Biochemist: The target is a Chaetothyriales protein annotated as containing a cleavage/polyadenylation specificity factor A subunit N-terminal domain, and our sequence may be just one domain of it. The binder is a 64-residue minibinder.

Target: MSNSIPSLILYGPTGDGSLYTVDQANNRCVLFSSKVNESKPQLQMYRIVQGGLLQPLGTAAISSLSGSTVISIHGQEIKMKIKYESLTPTKSFTCPAGVMTWRSTSWGNGMELWDQAGVKLARYVYLKLSGDPKLEIFVPLNDMLLDLVVTAAVSLLVDDKKSLNIVAEVLGAA

Starting binder: MSLEEAIDKQIELGEEIEKLWKKQKKLKKNKGSKEFKETTYKLAYLLMRYAGNLAYIISLIKNQ

A model of the two together, with the target as the first chain:
């Protein structure tokens, strides 16, 4: 239904943690960088500033199997929590722009972000056989909200990888 | 058990699993120990309970 043309497409994180857009000449422009840590906060996000320098942007502390993520960004704490209100779990958070909810895509290969008015803001497809994860932003977002949405999106991927790692380690040790 | 109670249990199971997983990681230097083996067995059991409780939650949602 909401298959409008995205206002921004980001790819990643890549293997080195970069998130990039592609310009009209097919050149990659790295806009964000991510670092994944074993202990909380498992996600550290950076914005790429002039000269290629990394400016700290925010963090995500992920409790994978209890479904809680605390995003620290722009001096705020944003709590994202799992909700069991439909056949597939959702994740919701409240920010200055209102209540936002991540829902599974129809193919189950990612998550879509919806605002409280029912407007689809973004889609993050990250369960792919090939290619970088793809984050489509469907409406213009101010810089602060964009930063939050990107951080929250990457935290979903990190959360899924952590959950799988827990299961693999337990089964491997048994 | 009500839907609300099952959801609370799901959250509690997730917290307990993650806590014991951190304990198991600290015990990995002594993989042959009784404590490591008991922790690993309990984690496997809790993961099965976690999966089963999720299926139960889904069934309750379907029957609403």
């Amino acid at each position: 239904m909401s298959n409008s043309i995205p206002s921004l497409i980001l790819y990643g994180p890549t293997g080195d943690g970069s998130l990039y857009t592609v310009d009209q000449a097919n050149n990659r422009c790295v806009l964000f960088s991510s670092k994944v840590n074993e202990s909380k906060p498992q996600l550290q996000m950076y914005r790429i500033v002039q000269g290629g320098l990394l400016q700290p942007l925010g963090t995500a502390a992920i409790s994978s199997l209890s479904g809680s993520t605390v995003i620290s960004i722009h001096g705020q704490e944003i709590k994202m929590k799992i909700k069991y209100e439909s056949l597939t779990p959702t994740k919701s958070f409240t920010c200055p722009a209102g209540v936002m909810t991540w829902r599974s895509t129809s193919w189950g290969n990612g998550m879509e972000l919806w605002d409280q008015a029912g407007v689809k803001l973004a889609r993050y497809v990250y369960l792919k056989l090939s290619g970088d994860p793809k984050l489509e932003i469907f409406v213009p977002l101010n810089d602060m909200l964009l930063d939050l949405v990107v951080t929250a999106a990457v935290s979903l991927l990190v959360d899924d990888k952590k959950s799988l790692n827990i299961v693999a380690e337990v089964l491997g040790a048994a | 058990m009500s839907l609300e109670e099952a959801i609370d249990k799901q959250i509690e199971l997730g917290e307990e699993i993650e806590k014991l997983w951190k304990k198991q990681k600290k015990l990995k230097k002594n993989k042959g120990s009784k404590e490591f083996k008991e922790t690993t067995y309990k984690l496997a059991y809790l993961l099965m309970r976690y999966a089963g409780n999720l299926a139960y939650i889904i069934s309750l949602i379907k029957n609403q």

Where is the site?

Structural biologist: The binder's two helices lie against the target's Ser63 to Ser66, a loop around Tyr84, and a helix bearing Lys162 and Val170. Every structure and binding outcome here is computed, and none is measured. Each trial changes the running best and is compared with it.

Biochemist: Would p.Tyr41Lys be a step backward?

Structural biologist: No, a predicted step forward, and it is carried on. Neither residue at this helix 2 position touches the target steadily, so contacts don't explain the gain.

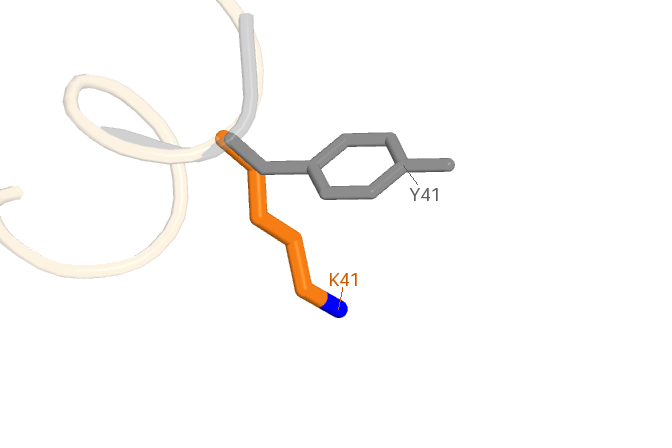
Close-up of p.Tyr41Lys, old side chain gray and new orange, with no target residue (blue in these close-ups) near enough to draw. Throughout, dashed lines are the polar contacts of just the one model drawn; some don't hold up in repeat predictions, and the text doesn't count them.

Biochemist: Is p.Glu18Asp bad news for binding?

Structural biologist: Yes, the prediction is far worse. Glu18, in helix 1, rests against the target's Ser63, hydrogen-bonds to the Ser64 backbone and forms a salt bridge with Lys162. The variant cannot be placed reliably. Aspartate keeps the charge but is one carbon shorter, so reach probably matters.

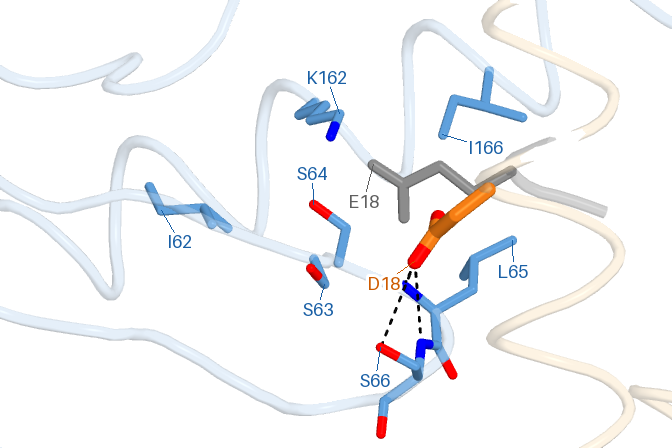
p.Glu18Asp with target residues Ile62 to Ser66, Lys162 and Ile166.

Biochemist: What consequence does p.Leu54Phe have?

Structural biologist: Predicted binding strengthens, and the change stays. Leu54, in helix 2, touches the target's Tyr84; phenylalanine reaches Pro89 as well. The binder's Ile58 also meets target Leu87, though Glu18 leaves Ser63. Aromatic rings pack well against tyrosine and proline, which may explain the gain.

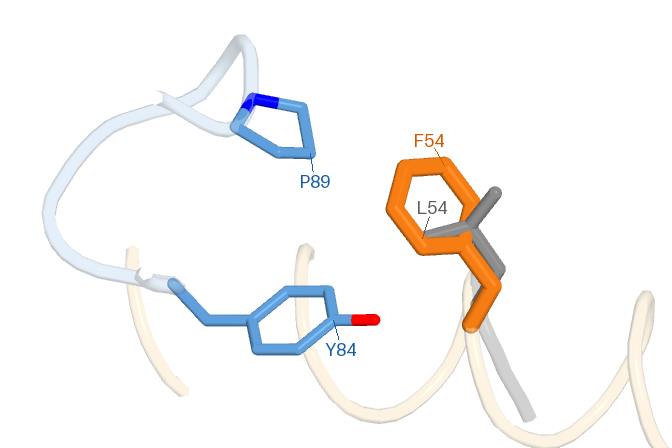
p.Leu54Phe with target Tyr84 and Pro89.

Biochemist: Does binding get worse or better with p.Glu15Asp?

Structural biologist: Neither, by the prediction, so Glu15 remains. This helix 1 residue trades packing against the target's Ser66 for a hydrogen bond to it, apparently an even exchange.

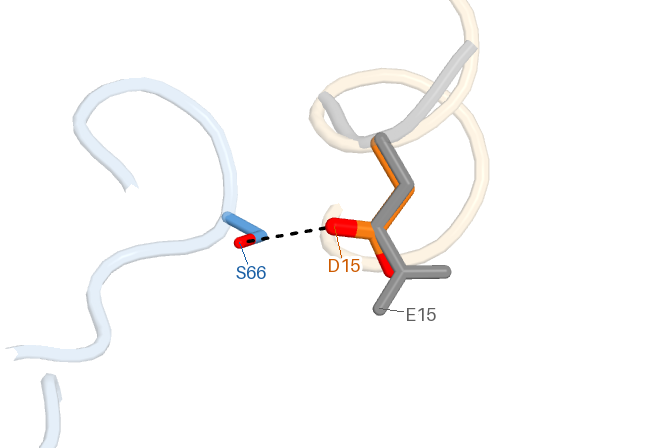
p.Glu15Asp with target Ser66.

Biochemist: Would p.Ile11Glu set the binder back?

Structural biologist: No, the prediction is more like standing still, and Ile11 stays. In helix 1, it only grazes the target's Ser66. Glutamate brushes Ser66 and Lys81 without forming a salt bridge, while the binder's Glu18 regains Ser63. The position seems too peripheral to matter much.

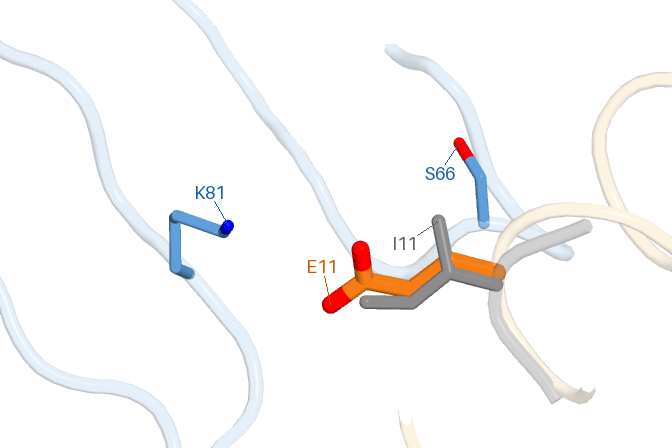
p.Ile11Glu with target Ser66 and Lys81.

Biochemist: Is p.Ile17Val bad news?

Structural biologist: Yes, computed binding worsens, so we keep Ile17. Both side chains reach from helix 1 to the target's Leu65, but valine is one carbon smaller and probably fills that hydrophobic contact less snugly.

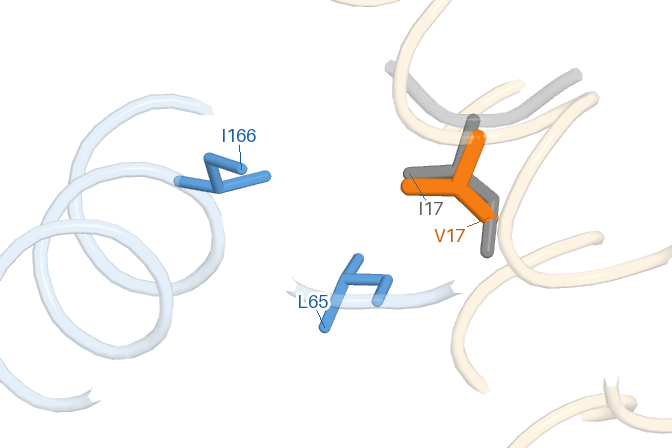
p.Ile17Val with target Leu65 and Ile166.

Biochemist: What does p.Glu18Lys do to binding?

Structural biologist: It becomes far weaker in the prediction, and the change is dropped. Glu18 pairs with the target's Lys162, whereas the variant has no dependable placement. Lysine would bring two positive charges together, a likely source of repulsion.

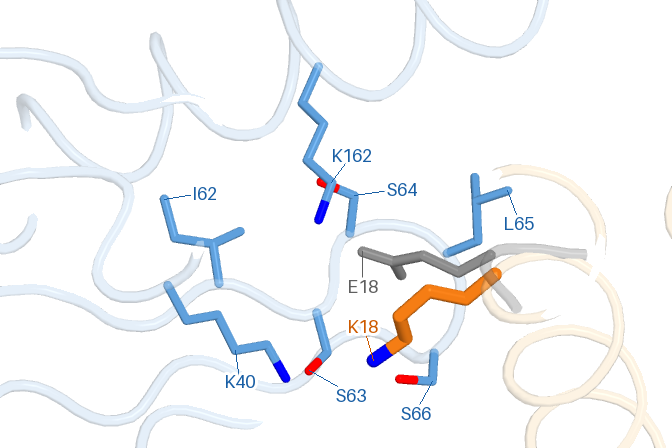
p.Glu18Lys laid onto the earlier design's pose, with target Lys40, Ile62 to Ser66 and Lys162.

Biochemist: Is binding worse or better with p.Gln10Gly?

Structural biologist: Far worse, the prediction says, so Gln10 stays. It lies against the target's Tyr84, and with glycine the binder's position becomes uncertain. Glycine removes that side chain and also tends to loosen helices, so either the lost contact or a less stable helix 1 could be responsible.

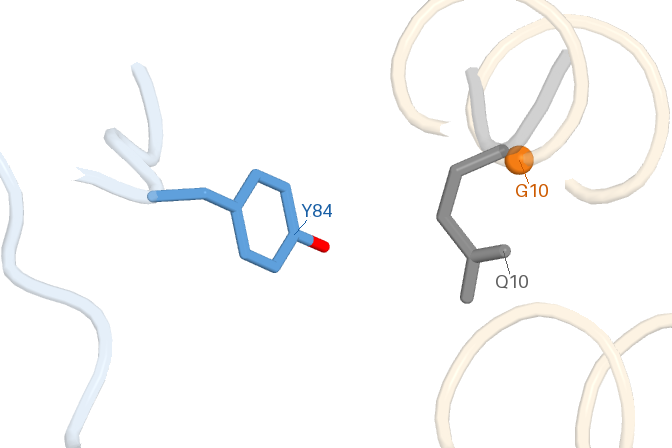
p.Gln10Gly with target Tyr84.

Biochemist: Would p.Glu18Asn be a step backward?

Structural biologist: Yes, a large predicted one, and it is discarded. In place of Glu18's salt bridge to the target's Lys162, we get no trustworthy complex. Asparagine can hydrogen-bond, but it is short and neutral, and presumably cannot stand in for the longer acid.

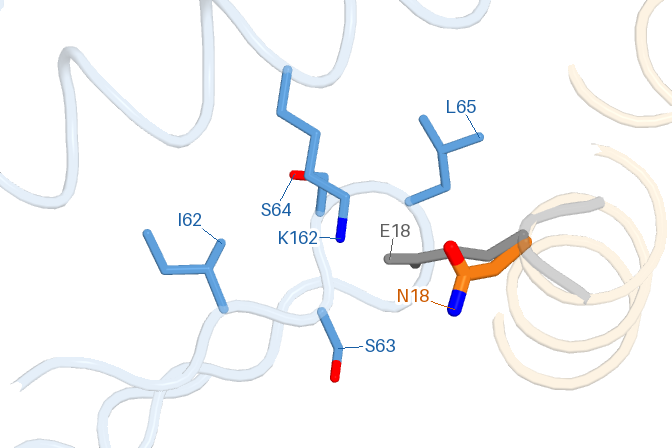
p.Glu18Asn laid onto the earlier design's pose, with target Ile62 to Leu65 and Lys162.

Biochemist: Is p.Gln24Phe bad news for the binder?

Structural biologist: No, the prediction is good news, and it joins the running best. Gln24, in helix 1, only skims the target's Glu169, Val170 and Ala173, while phenylalanine settles against them. The binder's Trp21 gains Val170, and Glu18 again touches Ser63. Trp21 loses its hydrogen bond to target Glu169, and the binder's Lys25 its salt bridge to target Glu38. Covering this largely nonpolar helix face seems to outweigh those losses.

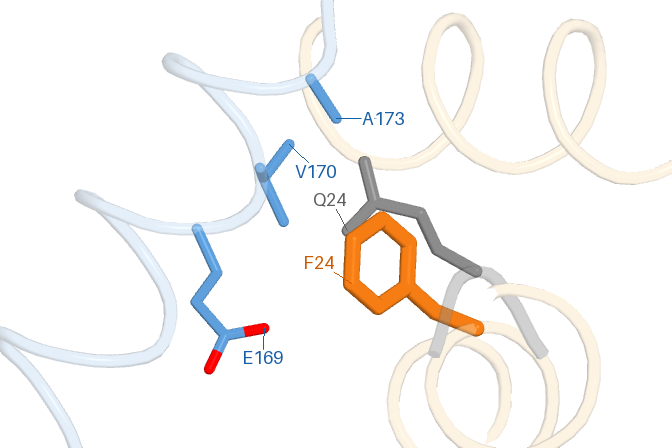
p.Gln24Phe with target Glu169, Val170 and Ala173.

Biochemist: What consequence does p.Glu18Tyr have?

Structural biologist: Modelled binding becomes far weaker, so glutamate stays. Glu18 now hydrogen-bonds to the target's backbone at Ser64 and Leu65, besides contacting Ser63 and Lys162. With tyrosine, no convincing arrangement emerges. A bulky, neutral ring is probably a poor substitute for a carboxylate here.

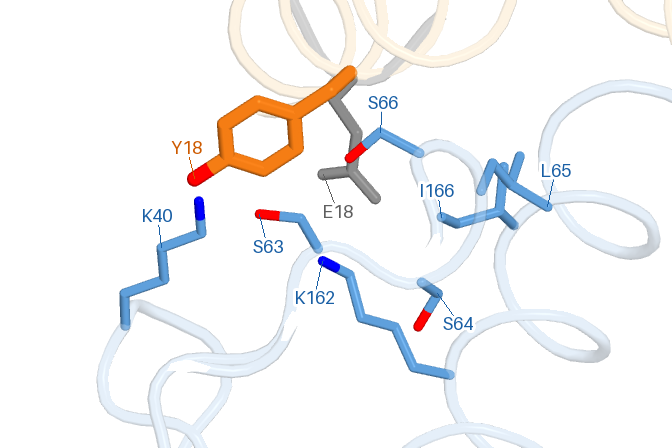
p.Glu18Tyr laid onto the earlier design's pose, with target Lys40, Ser63 to Ser66, Lys162 and Ile166.

Biochemist: Does binding get worse or better with p.Glu18Arg?

Structural biologist: Far worse, as computed, and it is set aside. Glu18's backbone hydrogen bonds and salt bridge again give way to an uncertain placement. Arginine is long, but it donates hydrogen bonds where glutamate accepts them, and would face the target's Lys162 with like charge. Taken together, the replacements suggest a need for both reach and negative charge.

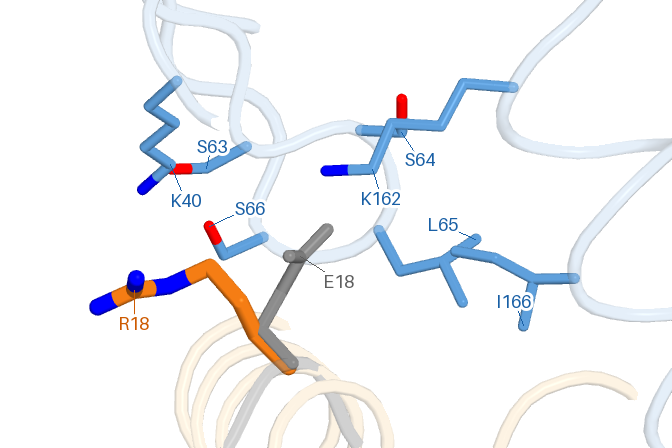
p.Glu18Arg laid onto the earlier design's pose, with target Lys40, Ser63 to Ser66, Lys162 and Ile166.

Biochemist: Would p.Ile11Met lose ground?

Structural biologist: No, predicted binding holds about level, and Ile11 is retained. Where isoleucine just brushes the target's Ser66, methionine packs against Ile82 and Tyr84. The contacts don't explain why that brings no benefit.

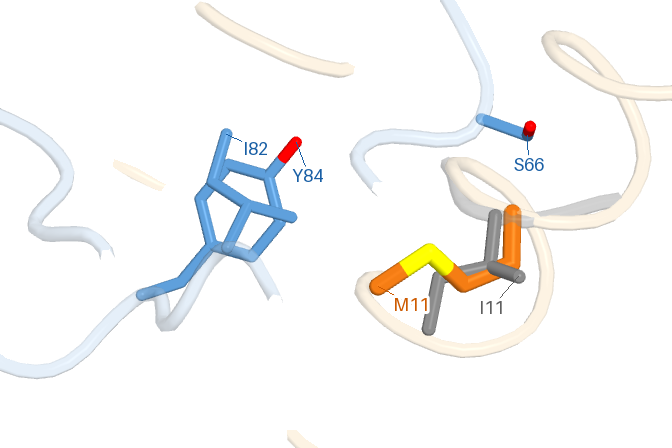
p.Ile11Met with target Ser66, Ile82 and Tyr84.

Biochemist: Is p.Glu15Asp bad news now that the running best has Phe24?

Structural biologist: It is neither good nor bad in the prediction, so it isn't adopted. Glu15 now hardly meets the target's Ser66. Aspartate hydrogen-bonds to it through side chain and backbone, and the binder's Gly14 backbone joins in. Such bonds may merely replace bonds to water.

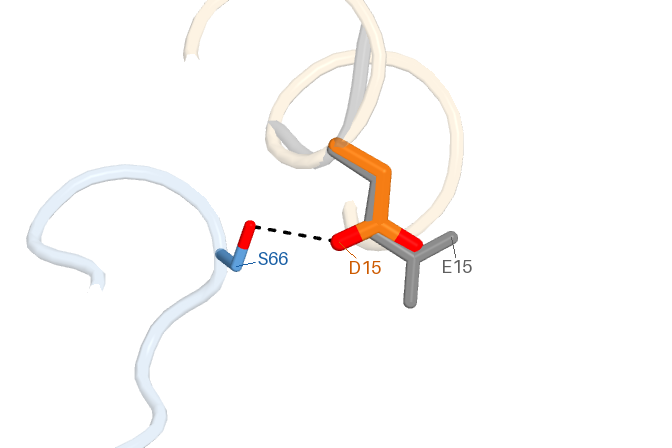
p.Glu15Asp with target Ser66.

Biochemist: What effect does p.Lys25Leu have?

Structural biologist: Predicted binding is about unchanged, and Lys25 remains. From helix 1, it hydrogen-bonds to the backbone of the target's Glu38, while leucine leans against that residue instead. This loop contact appears to tolerate either chemistry.

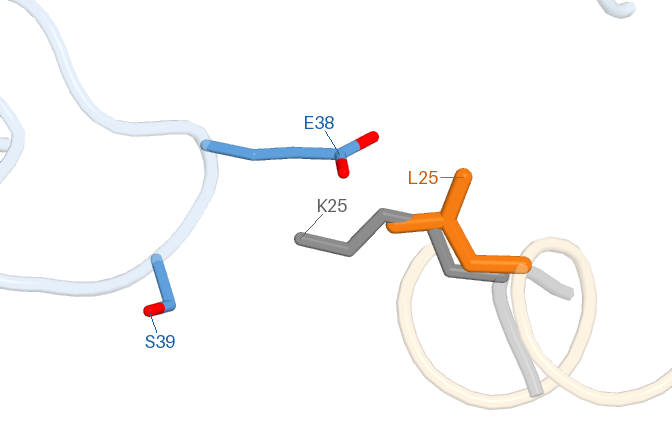
p.Lys25Leu with target Glu38 and Ser39.

Biochemist: Is binding worse or better with p.Leu43Phe?

Structural biologist: It is predicted to be far worse, so Leu43 stays. From helix 2, leucine sits against the target's Val170. Phenylalanine adds Ile166, but the binder's Trp21 and Phe24 lose Val170, and its Thr40 loses target Ala174. The ring probably crowds an already filled patch and displaces its neighbors.

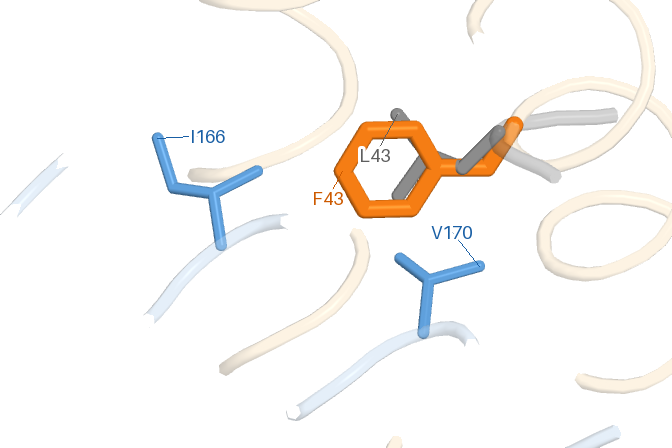
p.Leu43Phe with target Ile166 and Val170.

Biochemist: Which design comes out best overall?

Structural biologist: The one combining p.Tyr41Lys, p.Leu54Phe and p.Gln24Phe. It is predicted to bind far better than the start, with a confidently modelled interface.

Final binder: MSLEEAIDKQIELGEEIEKLWKKFKKLKKNKGSKEFKETTKKLAYLLMRYAGNFAYIISLIKNQ

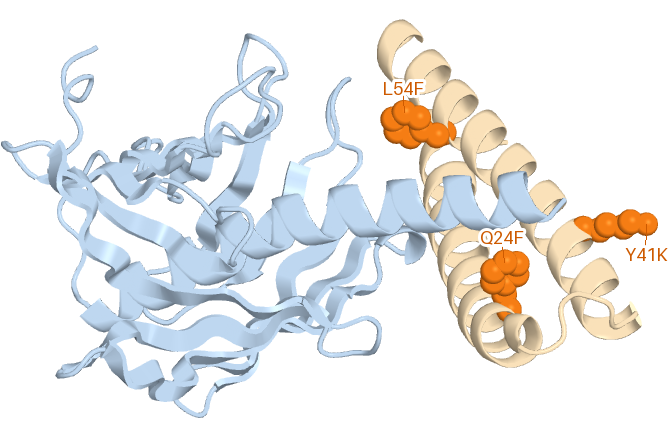
The whole final complex, target pale blue and binder pale orange, with side chains that differ from the start as orange spheres.

Biochemist: What does this target want from a binder?

Structural biologist: The predictions favor glutamate at binder position 18, reaching the target's Lys162 and the backbone of Ser64 and Leu65. Around it they favor well-fitted hydrophobic side chains: Ile17 against target Leu65, Phe54 against target Tyr84 and Pro89, and Phe24 with Leu43 around target Val170. The binder's Gln10 is worth keeping beside Tyr84, and lysine is preferred to tyrosine at 41, for unclear reasons.

The binder's Trp21, Leu47 and Tyr50 also line the interface, though no trial changes them. Binder positions 11, 15 and 25 tolerate the replacements tried, without gain. The predictions argue against a shorter, neutral or positive residue at 18, glycine at 10, a smaller side chain at 17, and extra bulk at 43.